# Changes to an antibody Fv against a thioredoxin domain-containing protein

The target was a thioredoxin domain-containing protein from Pseudomonadota.

Target sequence: MLAAALCSAALLAACSHHDAPWQLTDVSGHLPDLDFTLTGDDGKPVTGDAFRGDTTLVYFGYTHCPDVCPETMARLMQVLGKLGPDAQRVRILFVTVDPARDTPQALHDYVGAFDAQHARGLTGSDAQIKGLAQRYRVAYQMEKRDPNGNYDVTHSSAVYIFDAQGHARLLATDQNTPDQIAQDLRRIIEVRS

Starting Fv, numbered sequentially along each chain: VH: QVQLVQSGPEVKKPGASVKVSCKASGYTFTDYVISWVRQAPGQGLEWLGWINPDDGVPNYAQKFQGRVTMTTDTSTSTASMELRSLRSDDTAVYYCAREPSGYYDYDDEDDDDDEFPWGQGTLVTVSS VL: DIQMTQSPVSLSASVGDRVTITCRASQSIEGYYNWYQQKPGRAPKLLIYYNGKFHTGGPSRFSGRGSETEFSLTISSLQPEDFATYYCQQSLILPDTFGQGTKLEIK

All structures and binding effects here are a model's predictions, plausible at best, and none was measured.

## Heavy-chain loops and neighboring light-chain contacts

Trial 1 changed heavy-chain Tyr106 to Asn in CDR-H3. The tyrosine lay against target Glu143 and Lys144 and made a backbone hydrogen bond with Met142. Predicted binding was essentially unchanged. Asn lost that bond but touched Gln141 and hydrogen-bonded to Glu143, suggesting that the ring was dispensable.

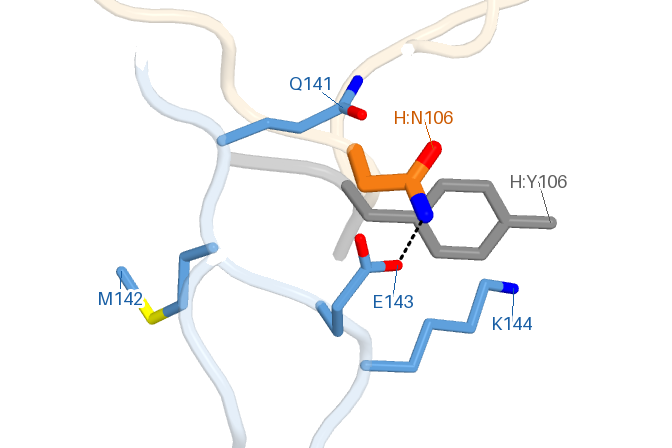
Heavy-chain Tyr106 to Asn beside target Gln141 to Lys144, with the old side chain gray, the new one orange and target residues blue. Here and below, any dashes link polar atoms that lie close in one sampled model; the text goes by what most predictions agree on, which may be fewer bonds.

Trial 2 combined light-chain Tyr49 to Phe, in the framework, with light-chain Ser91 to Leu, in CDR-L3. Tyr49 rested on target Ala139, and Ser91 had a backbone hydrogen bond to target Arg137. The pair scored level with the baseline and was set aside. Phe still met Ala139, while Leu replaced the hydrogen bond with packing against Arg137, perhaps an even trade.

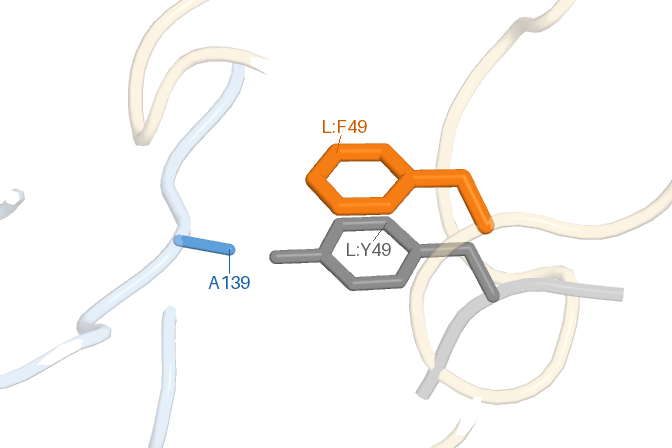
Light-chain Tyr49 to Phe beside target Ala139.

Trial 3 changed heavy-chain Asp31 to Leu in CDR-H1. The aspartate formed a salt bridge with target Lys130 and a backbone hydrogen bond to Gln134. The change made no clear difference in silico. Leu settled against Ala127 and Lys130, and new interactions may have covered the losses: heavy-chain Tyr32 hydrogen-bonded to Lys130, and heavy-chain Asp55 paired with target Arg135.

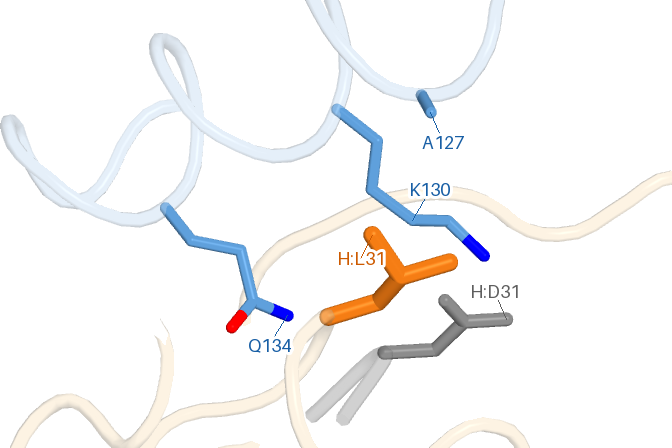
Heavy-chain Asp31 to Leu near target Ala127, Lys130 and Gln134.

Trial 4 changed heavy-chain Glu99 to Phe in CDR-H3 and light-chain Asp96 to Thr in CDR-L3. Both acids formed salt bridges with target Arg137. Together, the changes were predicted to weaken binding greatly. The model could not place the antibody reliably, so new contacts were unknown. Removing the arginine's charge partners was a likely cause, though the ring's bulk may also have mattered, and neither change was tested alone.

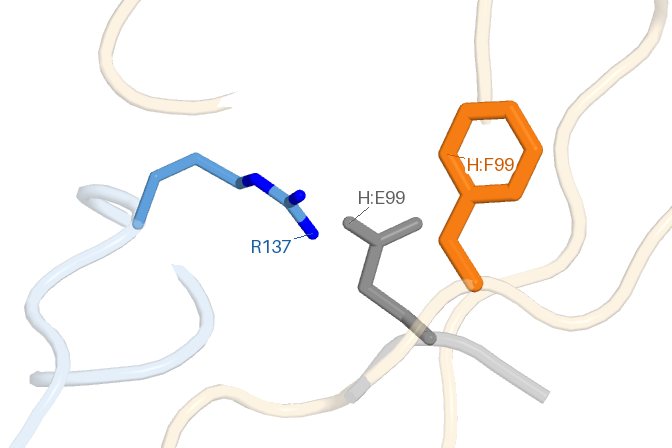
Heavy-chain Glu99 to Phe with target Arg137.

Trial 5 changed light-chain Lys53 to Arg in CDR-L2. The lysine touched target Thr154 and hydrogen-bonded to the backbone of His155. By the score, the two designs were comparable, and the starting design remained the baseline. Arg lost the Thr154 contact but kept the hydrogen bond, which either long, basic side chain could apparently supply.

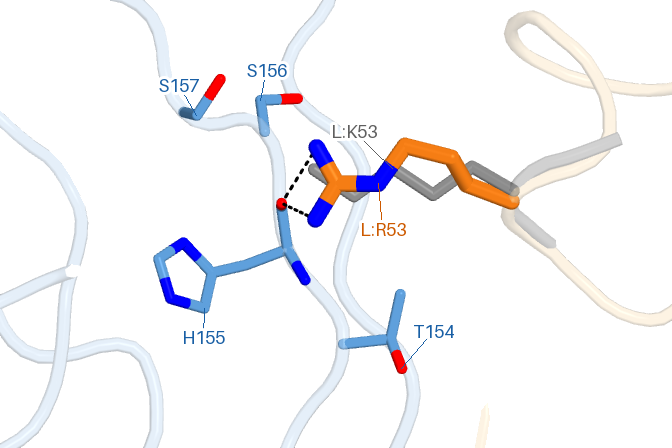
Light-chain Lys53 to Arg alongside target Thr154 to Ser157.

## CDR-H3 along the target strand, and CDR-H2

Trial 6 changed heavy-chain Tyr106, the residue against target Glu143 and Lys144, to Arg. This design outperformed the baseline in silico and replaced it. Arg kept the backbone bond with Met142, lay along Gln141 to Glu143 and formed a salt bridge with Glu143. That charge pairing, unavailable to Tyr or Asn, probably outweighed the loss of light-chain His55's hydrogen bond to the same glutamate.

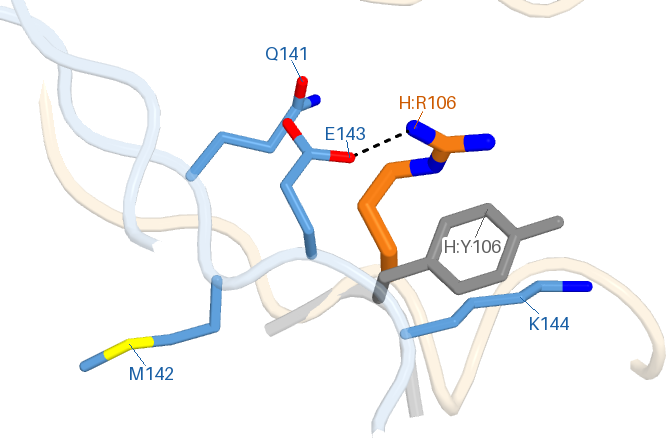
Heavy-chain Tyr106 to Arg beside target Gln141 to Lys144.

Trial 7 paired heavy-chain Asp54 to Asn, in CDR-H2, with heavy-chain Asp107 to Thr, in CDR-H3. Asp54 only grazed target Gly131, whereas Asp107 held target Arg145 by a salt bridge and a hydrogen bond to its backbone. Predicted binding stayed about the same, and neither change was kept. Asn brushed Gln134, and Thr leaned on Met142 and Tyr151. Heavy-chain Asp105 also lost its bridge to Arg145, so that arginine seemed a replaceable contact.

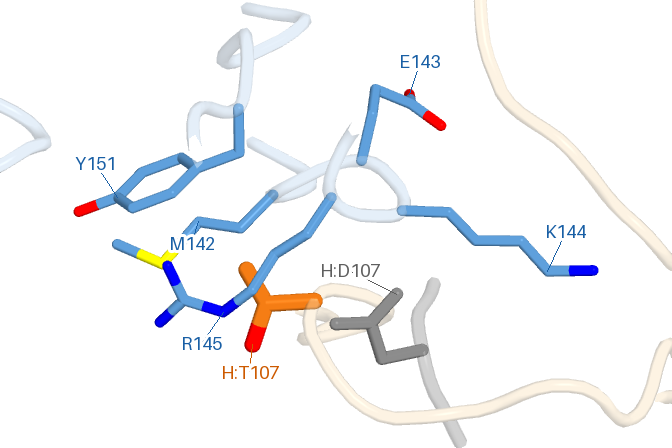
Heavy-chain Asp107 to Thr near target Met142 to Arg145 and Tyr151.

Trial 8 changed heavy-chain Arg106, now the salt-bridge partner of target Glu143, to Glu. The result was a poorer predicted binder than the baseline. Glu kept the Met142 backbone bond and hydrogen-bonded to the backbone of Lys144, but it put an acid next to Glu143. With the Asn and Arg results, this suggested that the site tolerated neutral residues and preferred a positive one.

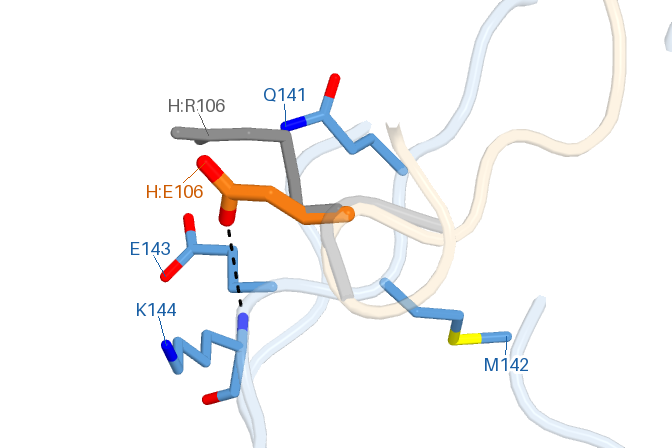
Heavy-chain Arg106 to Glu beside target Gln141 to Lys144.

## The light-chain loops

Trial 9 changed light-chain Gln27 to Arg in CDR-L1, where the glutamine had only marginal contact with target Asp26. The variant was inferior by the score. Arg hydrogen-bonded to the backbone of Asp26 without forming a salt bridge, and the contacts did not explain the decline.

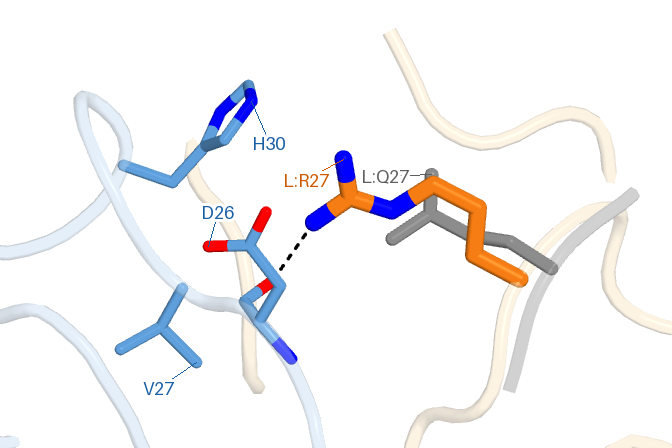
Light-chain Gln27 to Arg near target Asp26, Val27 and His30.

Trial 10 changed light-chain Leu92 to Phe in CDR-L3. The leucine sat against target Val27. The change was predicted to weaken binding. Phe met target Leu171 instead, and light-chain Tyr32 lost its own contact there. Light-chain Glu30 gave up its hydrogen bond to target Thr25 and came close to the like-charged Asp174, so the larger ring may have displaced useful neighbors.

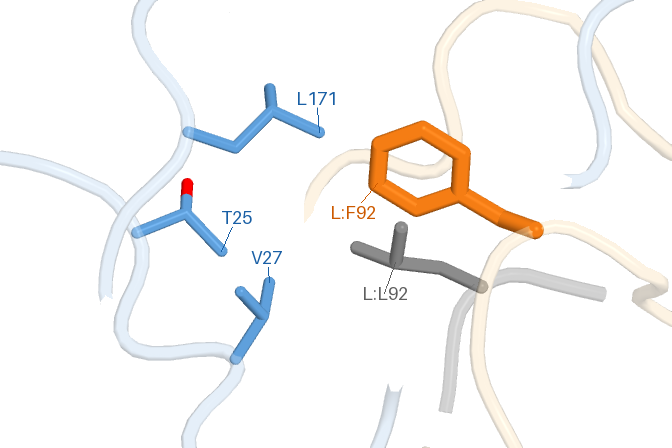
Light-chain Leu92 to Phe among target Thr25, Val27 and Leu171.

Trial 11 changed light-chain Phe54 to Leu in CDR-L2. The ring covered target Ala139, Gln141, Thr154 and His155. This variant underperformed in silico. Leu found no stable contact, the antibody shifted on the target, and heavy-chain Gly102 lost its backbone bond with Val138. The broad aromatic face had probably helped hold the whole Fv in position.

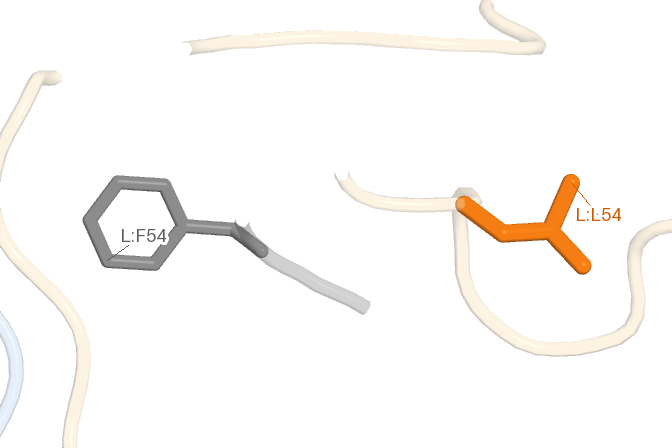
Light-chain Phe54 to Leu, with the old binder overlaid on the new pose and no target residue near enough to draw.

## CDR-H1, CDR-L3 and CDR-H3 around target His30, Gln134 and Arg137

Trial 12 changed heavy-chain Thr30 to Ser in CDR-H1 and light-chain Leu94 to Phe in CDR-L3. Thr30 skimmed target Gln134, and Leu94 made a backbone hydrogen bond to target His30. The pair was predicted to strengthen binding, and both changes entered the baseline. Ser had only faint contact with Lys130, while Phe added backbone bonding with His30 and reached Leu31 and Arg137. An aromatic ring suits such aliphatic and arginine surfaces, but no trial separated the two contributions.

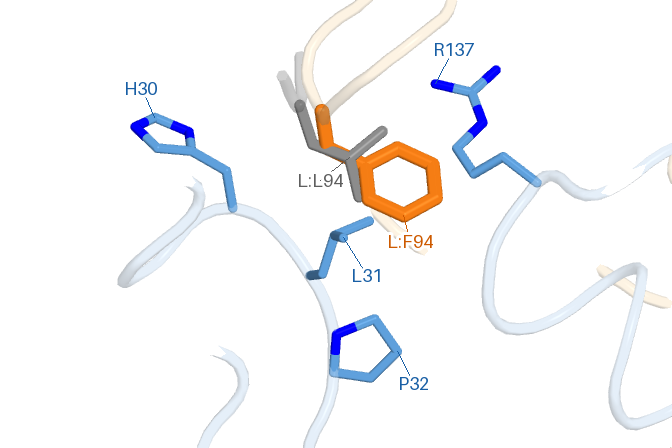
Light-chain Leu94 to Phe beside target His30, Leu31, Pro32 and Arg137.

Trial 13 changed heavy-chain Tyr32 to Ser in CDR-H1. The tyrosine was at the fringe of target Gln134. The design was neither superior nor inferior by the score, and the baseline stood. Ser was just as peripheral, so the ring had probably added little.

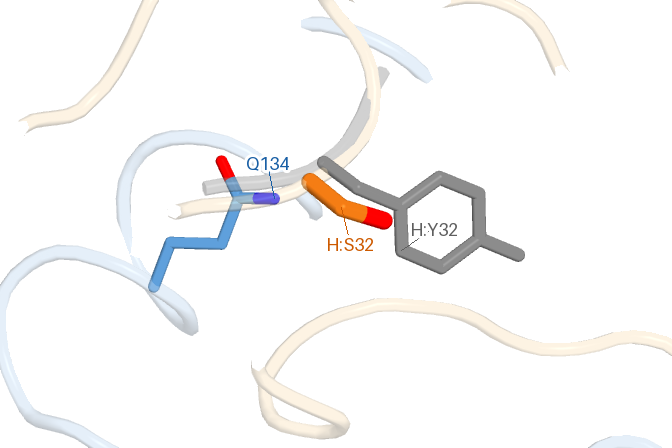
Heavy-chain Tyr32 to Ser near target Gln134.

Trial 14 changed light-chain Ile93 to Leu in CDR-L3. The isoleucine nestled against target Val27 and His30. The variant was a better predicted binder and became the baseline. Leu kept the same partners, while light-chain Ser28 gained a hydrogen bond to target Thr25, and light-chain Tyr32 and Leu92 reached target Leu171. Moving the side-chain branch away from the backbone may have let both loops settle closer.

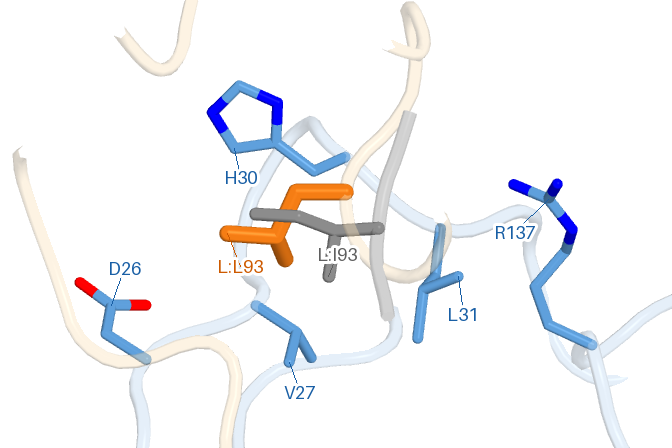
Light-chain Ile93 to Leu near target Asp26, Val27, His30, Leu31 and Arg137.

Trial 15 changed heavy-chain Gly102 to Tyr in CDR-H3. The glycine's backbone hydrogen-bonded with those of target Val138 and Tyr140. Binding was predicted to weaken. Tyr spread over Gln134 and Arg137 to Ala139, but the Val138 bond disappeared, as did the salt bridges from heavy-chain Glu99 to Arg137 and heavy-chain Asp31 to Lys130. The added bulk probably disrupted a close fit.

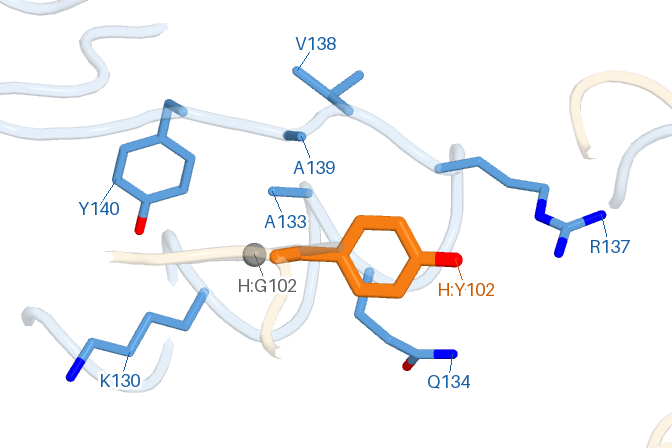
Heavy-chain Gly102 to Tyr near target Lys130, Ala133, Gln134 and Arg137 to Tyr140.

## The whole interface

The best design came from trial 14 and was a far better predicted binder than the start. It carried heavy-chain Thr30 to Ser and Tyr106 to Arg, with light-chain Ile93 to Leu and Leu94 to Phe.

Final sequence: VH: QVQLVQSGPEVKKPGASVKVSCKASGYTFSDYVISWVRQAPGQGLEWLGWINPDDGVPNYAQKFQGRVTMTTDTSTSTASMELRSLRSDDTAVYYCAREPSGYYDRDDEDDDDDEFPWGQGTLVTVSS VL: DIQMTQSPVSLSASVGDRVTITCRASQSIEGYYNWYQQKPGRAPKLLIYYNGKFHTGGPSRFSGRGSETEFSLTISSLQPEDFATYYCQQSLLFPDTFGQGTKLEIK

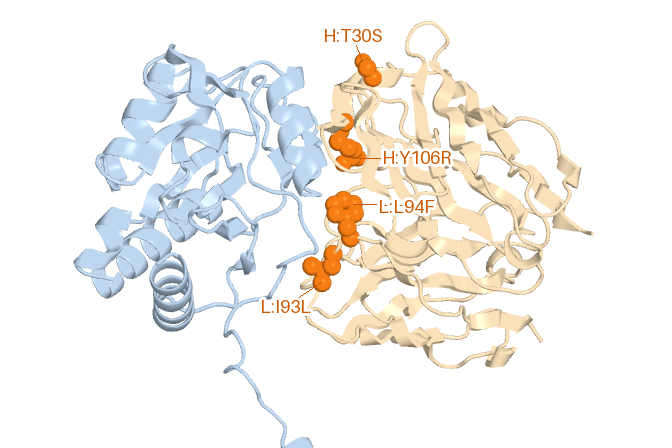
The final complex, with the target pale blue, the binder pale orange and the changed side chains as orange spheres.

The predictions favored a CDR-H3 that paired backbone to backbone with target Val138, Tyr140 and Met142, with glycine at heavy-chain 102 and arginine at heavy-chain 106 facing Glu143. They also favored acids at heavy-chain 99 and light-chain 96 around target Arg137, although these were only tested together.

Elsewhere on the light chain, the model preferred an aromatic ring at 54 over target Ala139 and His155, and leucines at 92 and 93 against target Leu171, Val27 and His30. Phenylalanine at light-chain 94, beside target Leu31 and Arg137, was favored in combination with heavy-chain Ser30. The salt bridges to target Lys130 and Arg145 appeared more negotiable.

The changes to avoid, by these predictions, were stripping Arg137 of its acidic partners, placing an acid beside Glu143, shrinking light-chain Phe54, putting arginine at light-chain 27, and adding aromatic bulk at heavy-chain 102 or light-chain 92.